# Reshaping a minibinder against an ABM domain-containing protein

The surface covered by the binder on this ABM domain-containing protein from Actinomycetes ran from a helical patch, across loops, to an exposed strand, mixing nonpolar side chains with charged ones. All structures here were predicted, and outcomes came from scoring their interfaces rather than from measurement.

Target sequence: MSVIELTTFTVKPEKTAALLAARPGMLRAFREDRRGFLDACLVRVADDTWLDFVEWTDDAAWDESKAKAANRPEIAEFFAAIDELVSVRRGVRYDDAADGARVVRTISPGPEPSQAG

Starting 67-residue minibinder: MKLKLDFEKFLSNPEGDEDMREIADDYLSSGDDDLKELNKEVREKMPGYSPAFKIAFVMFLSHLKQQ

A model of the two together, with the target as the first chain:
Amino acid sequence: MSVIELTTFTVKPEKTAALLAARPGMLRAFREDRRGFLDACLVRVADDTWLDFVEWTDDAAWDESKAKAANRPEIAEFFAAIDELVSVRRGVRYDDAADGARVVRTISPGPEPSQAG
Amino acid sequence: MKLKLDFEKFLSNPEGDEDMREIADDYLSSGDDDLKELNKEVREKMPGYSPAFKIAFVMFLSHLKQQ
């Protein structure tokens, strides 16, 4: 079963745009450099408080990622926008235990193709 | 310049950064998983490190405490 890294952190108001601007590059760097990275979802839960939901194939993949820290400039850019970590929690994903095939989300900002029609 | 970090090797190395090791030892031996004190210690005792590095260090220690 996959594991979930659930990180809560604060961001100063003046850094919100920088956080969001850095997110696509950080996700691309994770896809390229972090073995076992599956998916991520960034959620704002209060004016200055954010939740980052990150899914890993297993604990070993998560361990490797933490050891690599901010080794890519795109990852460092995202981390630098964070003011303070509030909490980190570990979860196990149960939704795919029965029979669900995992839908892999592509991180592709392509425009809507309906206009090509 | 790439920054390649091996925090686990660092923490087990007796010749590592003494401030980082003291912070890690205090946090990991504490029964408290509240990050407020850890954030404060990192901010106060690690001023020469980049913001990204300090965030990564707090993430790493929190991760270790949860096993």
């Amino acid at each position: 079963m996959s594991v979930i890294e659930l990180t809560t952190f604060t961001v100063k108001p003046e850094k919100t745009a920088a956080l969001l601007a850095a997110r696509p590059g950080m996700l691309r760097a994770f896809r390229e450099d972090r073995r076992g990275f599956l998916d991520a979802c960034l959620v704002r839960v209060a004016d200055d408080t954010w939740l980052d939901f990150v899914e890993w194939t297993d604990d070993a993949a998560w361990d490797e990622s933490k050891a690599k820290a901010a080794n890519r400039p795109e990852i460092a850019e995202f981390f630098a926008a964070i003011d303070e970590l509030v909490s980190v929690r570990r979860g196990v994903r149960y939704d795919d235990a029965a029979d669900g095939a995992r839908v892999v989300r592509t991180i592709s900002p392509g425009p809507e193709p309906s206009q090509a029609g | 310049m790439k920054l390649k970090l091996d925090f686990e090797k660092f923490l087990s190395n007796p010749e590592g950064d003494e401030d980082m090791r003291e912070i890690a030892d205090d946090y990991l031996s504490s029964g408290d998983d509240d990050l407020k004190e850890l954030n404060k210690e990192v901010r106060e005792k690690m001023p020469g490190y980049s913001p990204a590095f300090k965030i990564a260090f707090v993430m790493f220690l929190s991760h270790l405490k949860q096993q």

The binder's third helix lay along target residues Glu84 to Ser87, while its fourth reached from target Trp62 across Phe79 to Val88. Each round altered the best design so far, the incumbent, and was compared with it. All substitutions refer to the binder.

## Round 1: K2E/N39F

K2E/N39F was expected to reduce affinity sharply, and no reliable complex emerged. Binder Lys2 had no lasting target contact, but Asn39, in the third helix, had rested against target Glu84 and hydrogen-bonded to the Leu85 backbone. Phenylalanine's ring cannot form that bond, a plausible cause, though the substitutions were not separated.

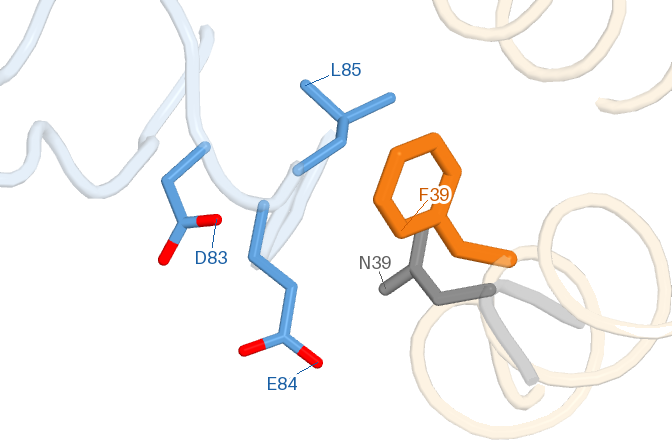
N39F beside target Asp83, Glu84 and Leu85, with the old side chain gray, the new one orange and target residues blue. Throughout, dashed lines are the polar contacts of just the one model drawn; the discussion ignores those that don't recur across predictions.

## Round 2: L35K/I55V

By the score, L35K/I55V was far inferior, with no dependable binding mode. Binder Leu35 had covered target Leu85, Val86 and Ser87, while Ile55, in the fourth helix, met Phe79 and Ile82. Adding charge at one largely nonpolar contact while shrinking the other may have loosened the fit.

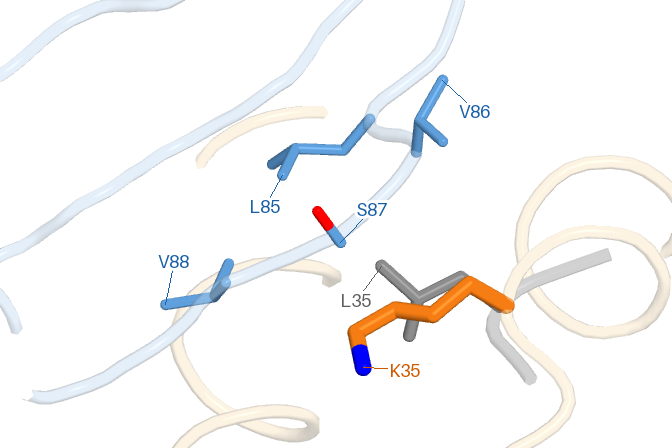
L35K with target Leu85, Val86, Ser87 and Val88.

## Round 3: K2S/H63E

K2S/H63E gave what was expected to be a much weaker binder, and its placement was uncertain. Unlike Lys2, the fourth helix's His63 had been engaged, lying against target Trp62 and Lys66 and hydrogen-bonding to Asp63. Glutamate would probably be repelled by that aspartate.

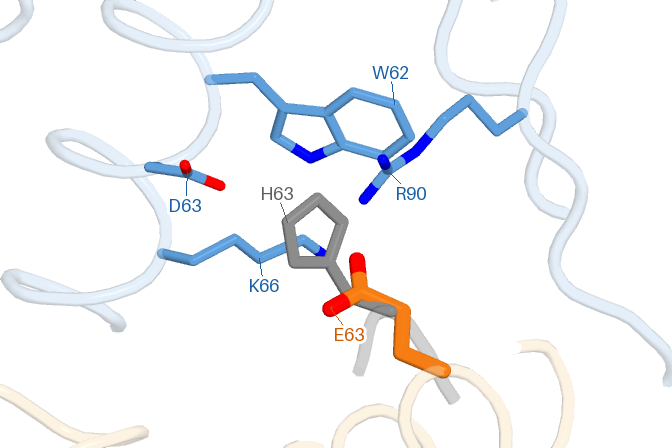
H63E with target Trp62, Asp63, Lys66 and Arg90.

## Round 4: I55V/Q66N

I55V/Q66N was expected to leave affinity about unchanged, so the incumbent stayed. Binder Val55 still reached target Phe79 and Ile82, which points to L35K as the likelier problem in round 2. Near the binder's C-terminus, Gln66 had hydrogen-bonded to the backbone of target Val88 and Arg90; the shorter asparagine only grazed Val88, at little apparent cost.

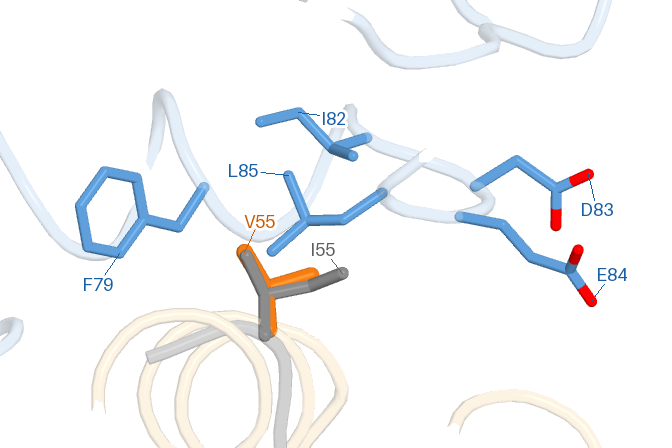
I55V with target Phe79, Ile82 and Leu85.

## Round 5: N39Q/V58I

N39Q/V58I was level with the incumbent by the score and was not kept. Binder Gln39 preserved the hydrogen bond to the target's Leu85 backbone and lay against both Glu84 and Leu85. In the fourth helix, Ile58 met Leu85 as valine had, while binder Leu35 lost target Val86. Both substitutions conserved the original chemistry.

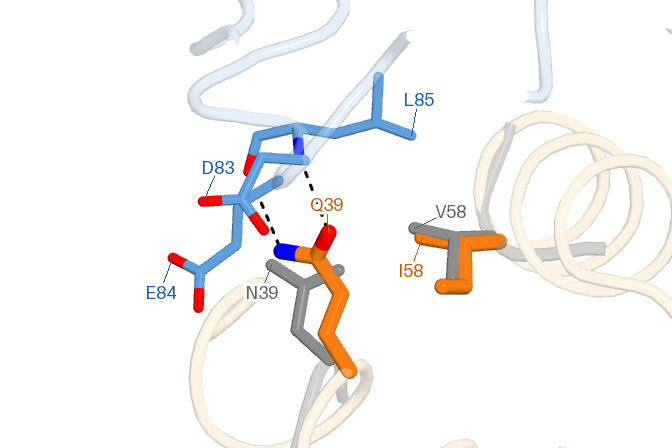
N39Q/V58I with target Asp83, Glu84 and Leu85.

## Round 6: N39F/F60Q

N39F/F60Q was expected to bind far more weakly and could not be placed reliably. The amide at binder position 39 was again gone, as was the Phe60 ring that had lain against target Lys66. Two poor results with N39F raised suspicion without isolating it.

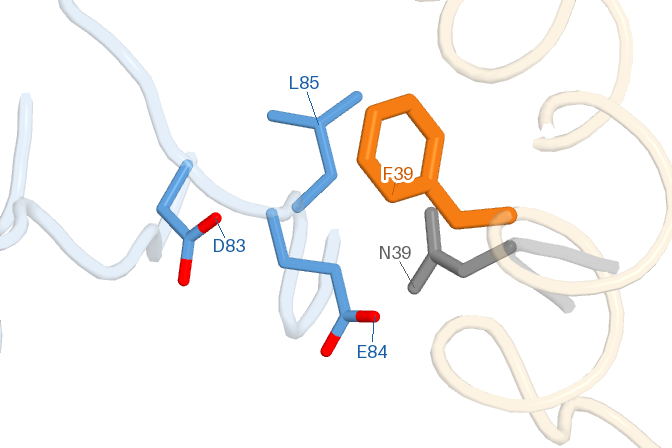
N39F laid onto the earlier design's pose, beside target Asp83, Glu84 and Leu85.

## Round 7: N39Q/A52G

N39Q/A52G was expected to enhance affinity and became the incumbent. Binder Gln39 kept the backbone hydrogen bond and added contact with target Leu85. Early in the fourth helix, Ala52 had rested on target Ala76, whereas glycine only brushed Ala70, Ala76, Phe79 and Ala80.

Binder Leu35 lost target Leu85 and Val86, and binder Ser62 loosened from Val88, so the contacts did not readily explain the gain. Removing a methyl group may have let the helix settle differently, but neither substitution was tested alone.

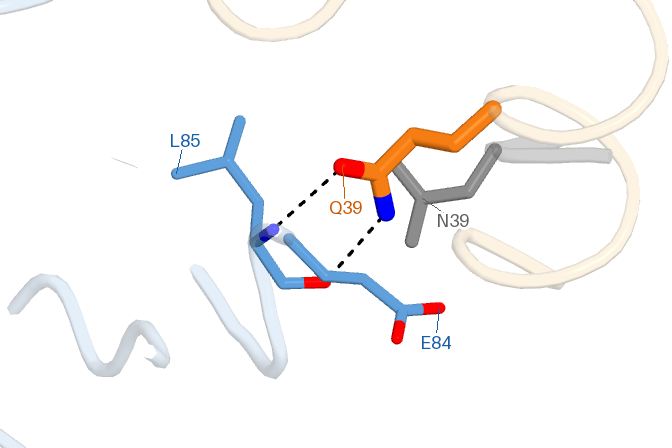
N39Q with target Glu84 and Leu85.

## Round 8: Q39I/M59Y

Q39I/M59Y proved far inferior by the score, yielding no trustworthy complex. Isoleucine lacks the amide that had bound the target's Leu85 backbone. Midway along the fourth helix, flexible Met59 had fitted against target Phe79 and Leu85, where a rigid tyrosine might not fit.

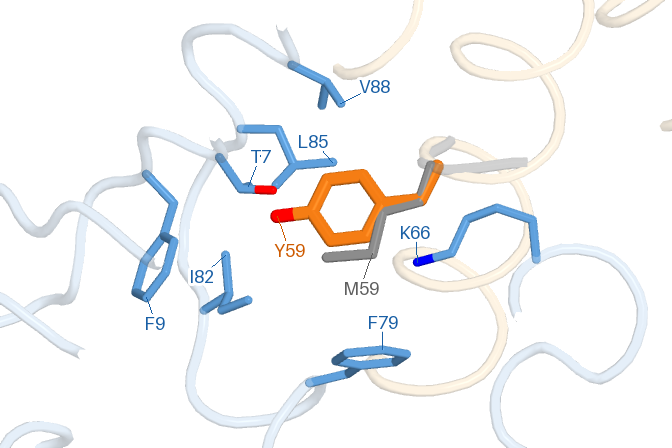
M59Y laid onto the earlier design's pose, among target residues including Phe79, Ile82 and Leu85.

## Round 9: K36R/V58E

A large drop in affinity was expected from K36R/V58E. The third helix's Lys36 had skimmed target Glu84, and arginine held no lasting contact. Binder Val58 had sat against target Leu85, which glutamate scarcely reached. Since isoleucine had been tolerated there, charge beside that leucine seemed the likelier liability.

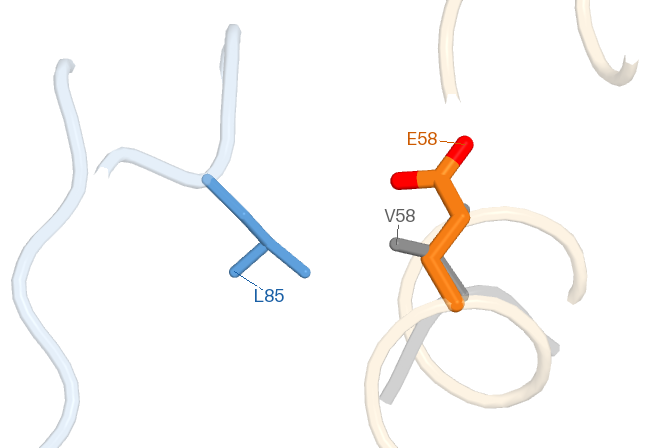
V58E with target Leu85.

## Round 10: Q39Y/I55W

With Q39Y/I55W, the design was expected to be a much weaker binder, and its orientation was unresolved. Binder position 39 again traded its amide for a bulky group. Ile55 had nestled among target Phe79, Ile82 and Leu85, a space that had accepted valine but may have been too tight for tryptophan.

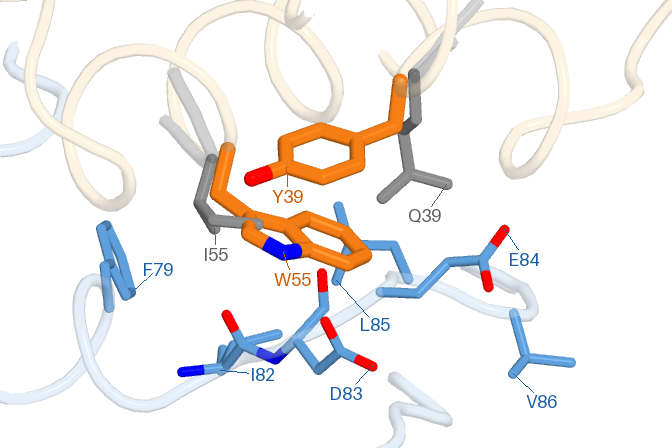
Q39Y/I55W laid onto the earlier design's pose, with target Phe79, Ile82, Glu84 and Leu85.

## Round 11: F60S/Q66Y

The score rated F60S/Q66Y far inferior. Binder Phe60 had covered target Lys66 and Ala67; serine instead hydrogen-bonded to the Lys66 backbone. Tyrosine at binder position 66 lost glutamine's bond to target Val88, while binder Ala56 gained target Ala70. Because Q66N had been tolerated, losing the Phe60 ring was the more suggestive change.

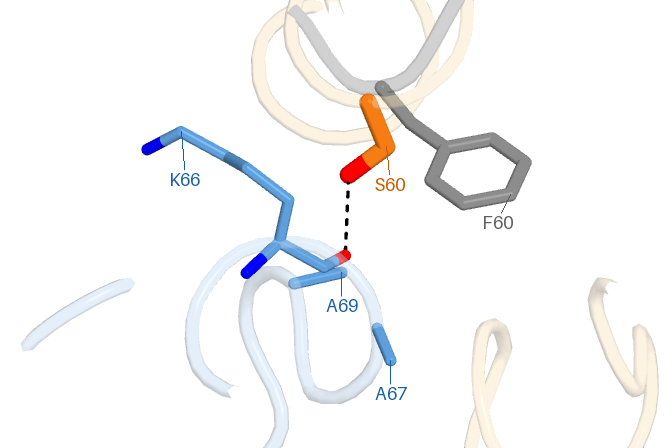
F60S with target Lys66, Ala67 and Ala69.

## Round 12: L35F/M59W

L35F/M59W was expected to reduce affinity greatly. Binder Leu35 had met only target Ser87, whereas phenylalanine spanned Leu85 to Val88. Binder Trp59 kept methionine's partners, added target Thr7, Lys66, Ile82 and Val88, and hydrogen-bonded to Glu5. These broader contacts did not explain the loss, though the large rings may have strained the fit.

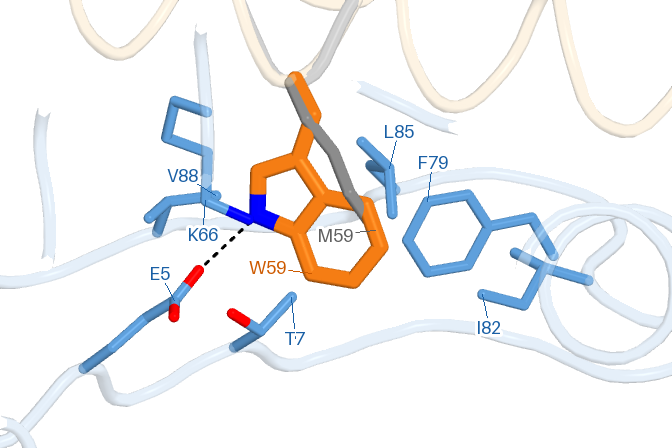
M59W among target residues including Glu5, Thr7, Phe79 and Leu85.

## Round 13: F10E/H63P

F10E/H63P was far inferior by the score. In the binder's first helix, Phe10 had touched target Ala69, and glutamate let go. Binder Pro63 retained target Trp62 and Lys66 and reached Val88, but lacked histidine's hydrogen bond to Asp63. Proline also tends to disrupt helices, so either substitution could have contributed.

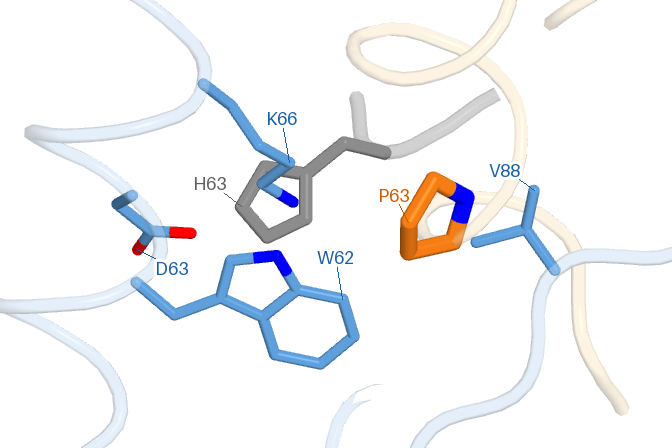
H63P with target Trp62, Asp63, Lys66 and Val88.

## Round 14: D6Q/S62I

D6Q/S62I was expected to produce a stronger binder and replaced the incumbent. The first helix's Asp6 had held no lasting contact, but glutamine lay against target Asp63 and Ala67, perhaps because a neutral amide can approach an acid more easily. In the fourth helix, isoleucine settled against target Val88, a natural nonpolar partner that serine had only brushed.

Binder Lys36 also gained a salt bridge to target Glu84 and binder Ala56 reached Ala70, while binder Leu35 lost Ser87. The credit belonged to the pair.

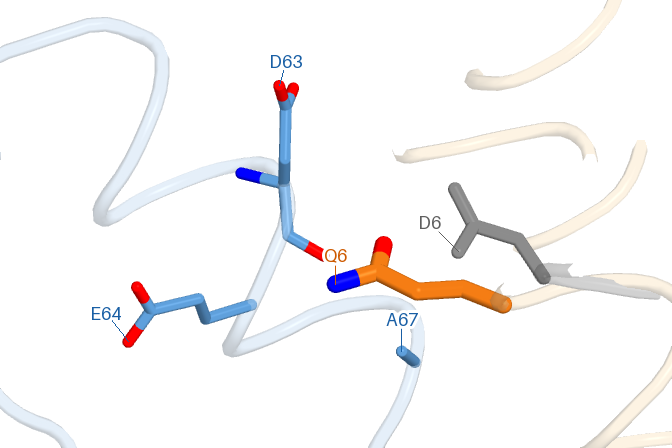
D6Q with target Asp63, Glu64 and Ala67.

## Round 15: D33E/M59V

Affinity was expected to fall steeply with D33E/M59V. Binder loop position 33 stayed out of steady contact with either acid. Binder Val59 kept target Leu85 but lost Phe79, and binder His63 gained contact with target Asp63. Alongside the tyrosine and tryptophan results, this suggested that position 59 needed both reach and flexibility.

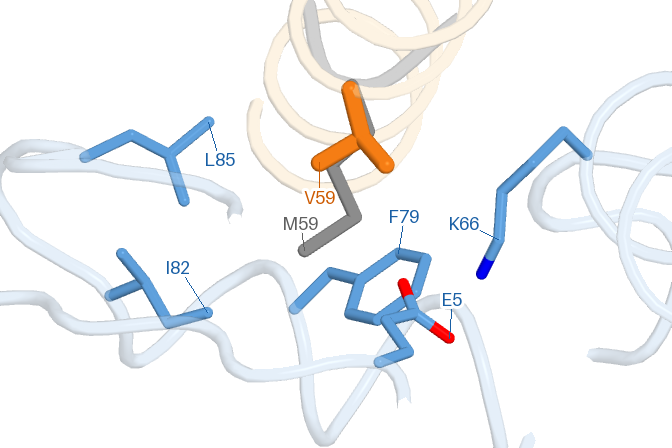
M59V among target residues including Phe79, Ile82 and Leu85.

## Round 16: M46L/Q67S

M46L/Q67S was about equal by the score, and the incumbent stood. Neither residue at binder loop position 46 engaged the target, and serine dropped the terminal Gln67's faint contact with target Asp63. Binder Arg43 lost its salt bridge to target Glu84 without an evident penalty.

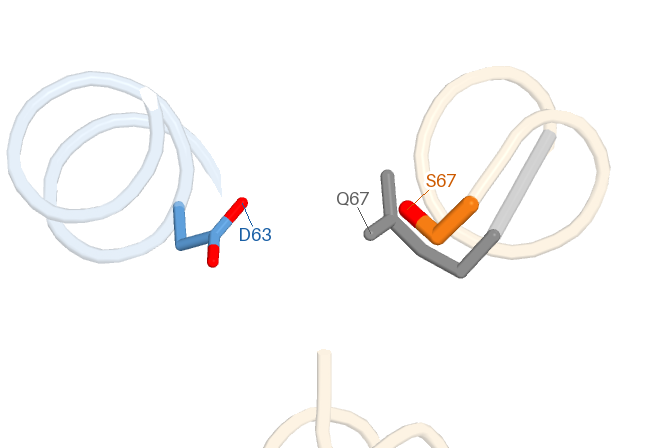
Q67S with target Asp63.

## The resulting design

The best design came from round 14 and carried D6Q/N39Q/A52G/S62I. It was far superior to the start by the score, with a confidently predicted interface.

Final sequence: MKLKLQFEKFLSNPEGDEDMREIADDYLSSGDDDLKELQKEVREKMPGYSPGFKIAFVMFLIHLKQQ

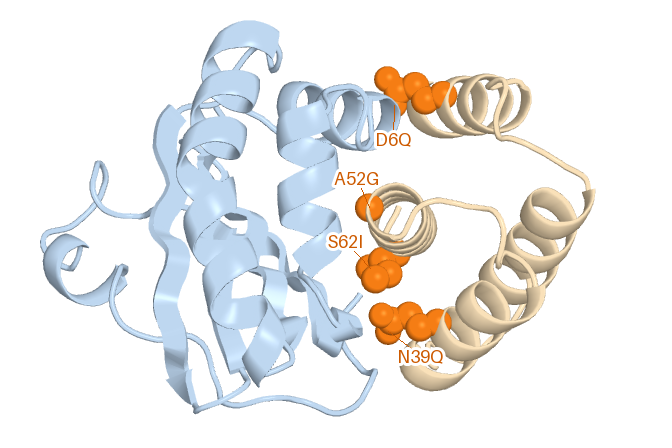
The final complex, with the target pale blue, the binder pale orange and side chains that differ from the start as orange spheres.

## What the predictions favored

Since substitutions came in pairs, these preferences are inferences. The predictions favored moderately sized nonpolar side chains over target Phe79, Ile82, Leu85 and Val88: isoleucine or valine at binder positions 55 and 58, methionine at 59 and isoleucine at 62, with glycine nearby at 52.

Along the target strand, they favored an amide at binder position 39 for the Leu85 backbone, with Lys36 and Arg43 facing Glu84. At the target's helical patch, they favored binder Phe60 over Lys66 and Ala67, His63 bonded to Asp63, and a neutral glutamine at position 6.

The patterns to avoid were charge at binder positions 35 or 58, large rings at 39, 55 or 59, a short side chain at 59, and loss of the amide at 39 or the rings at 60 and 63. More contacts alone did not make a better predicted binder.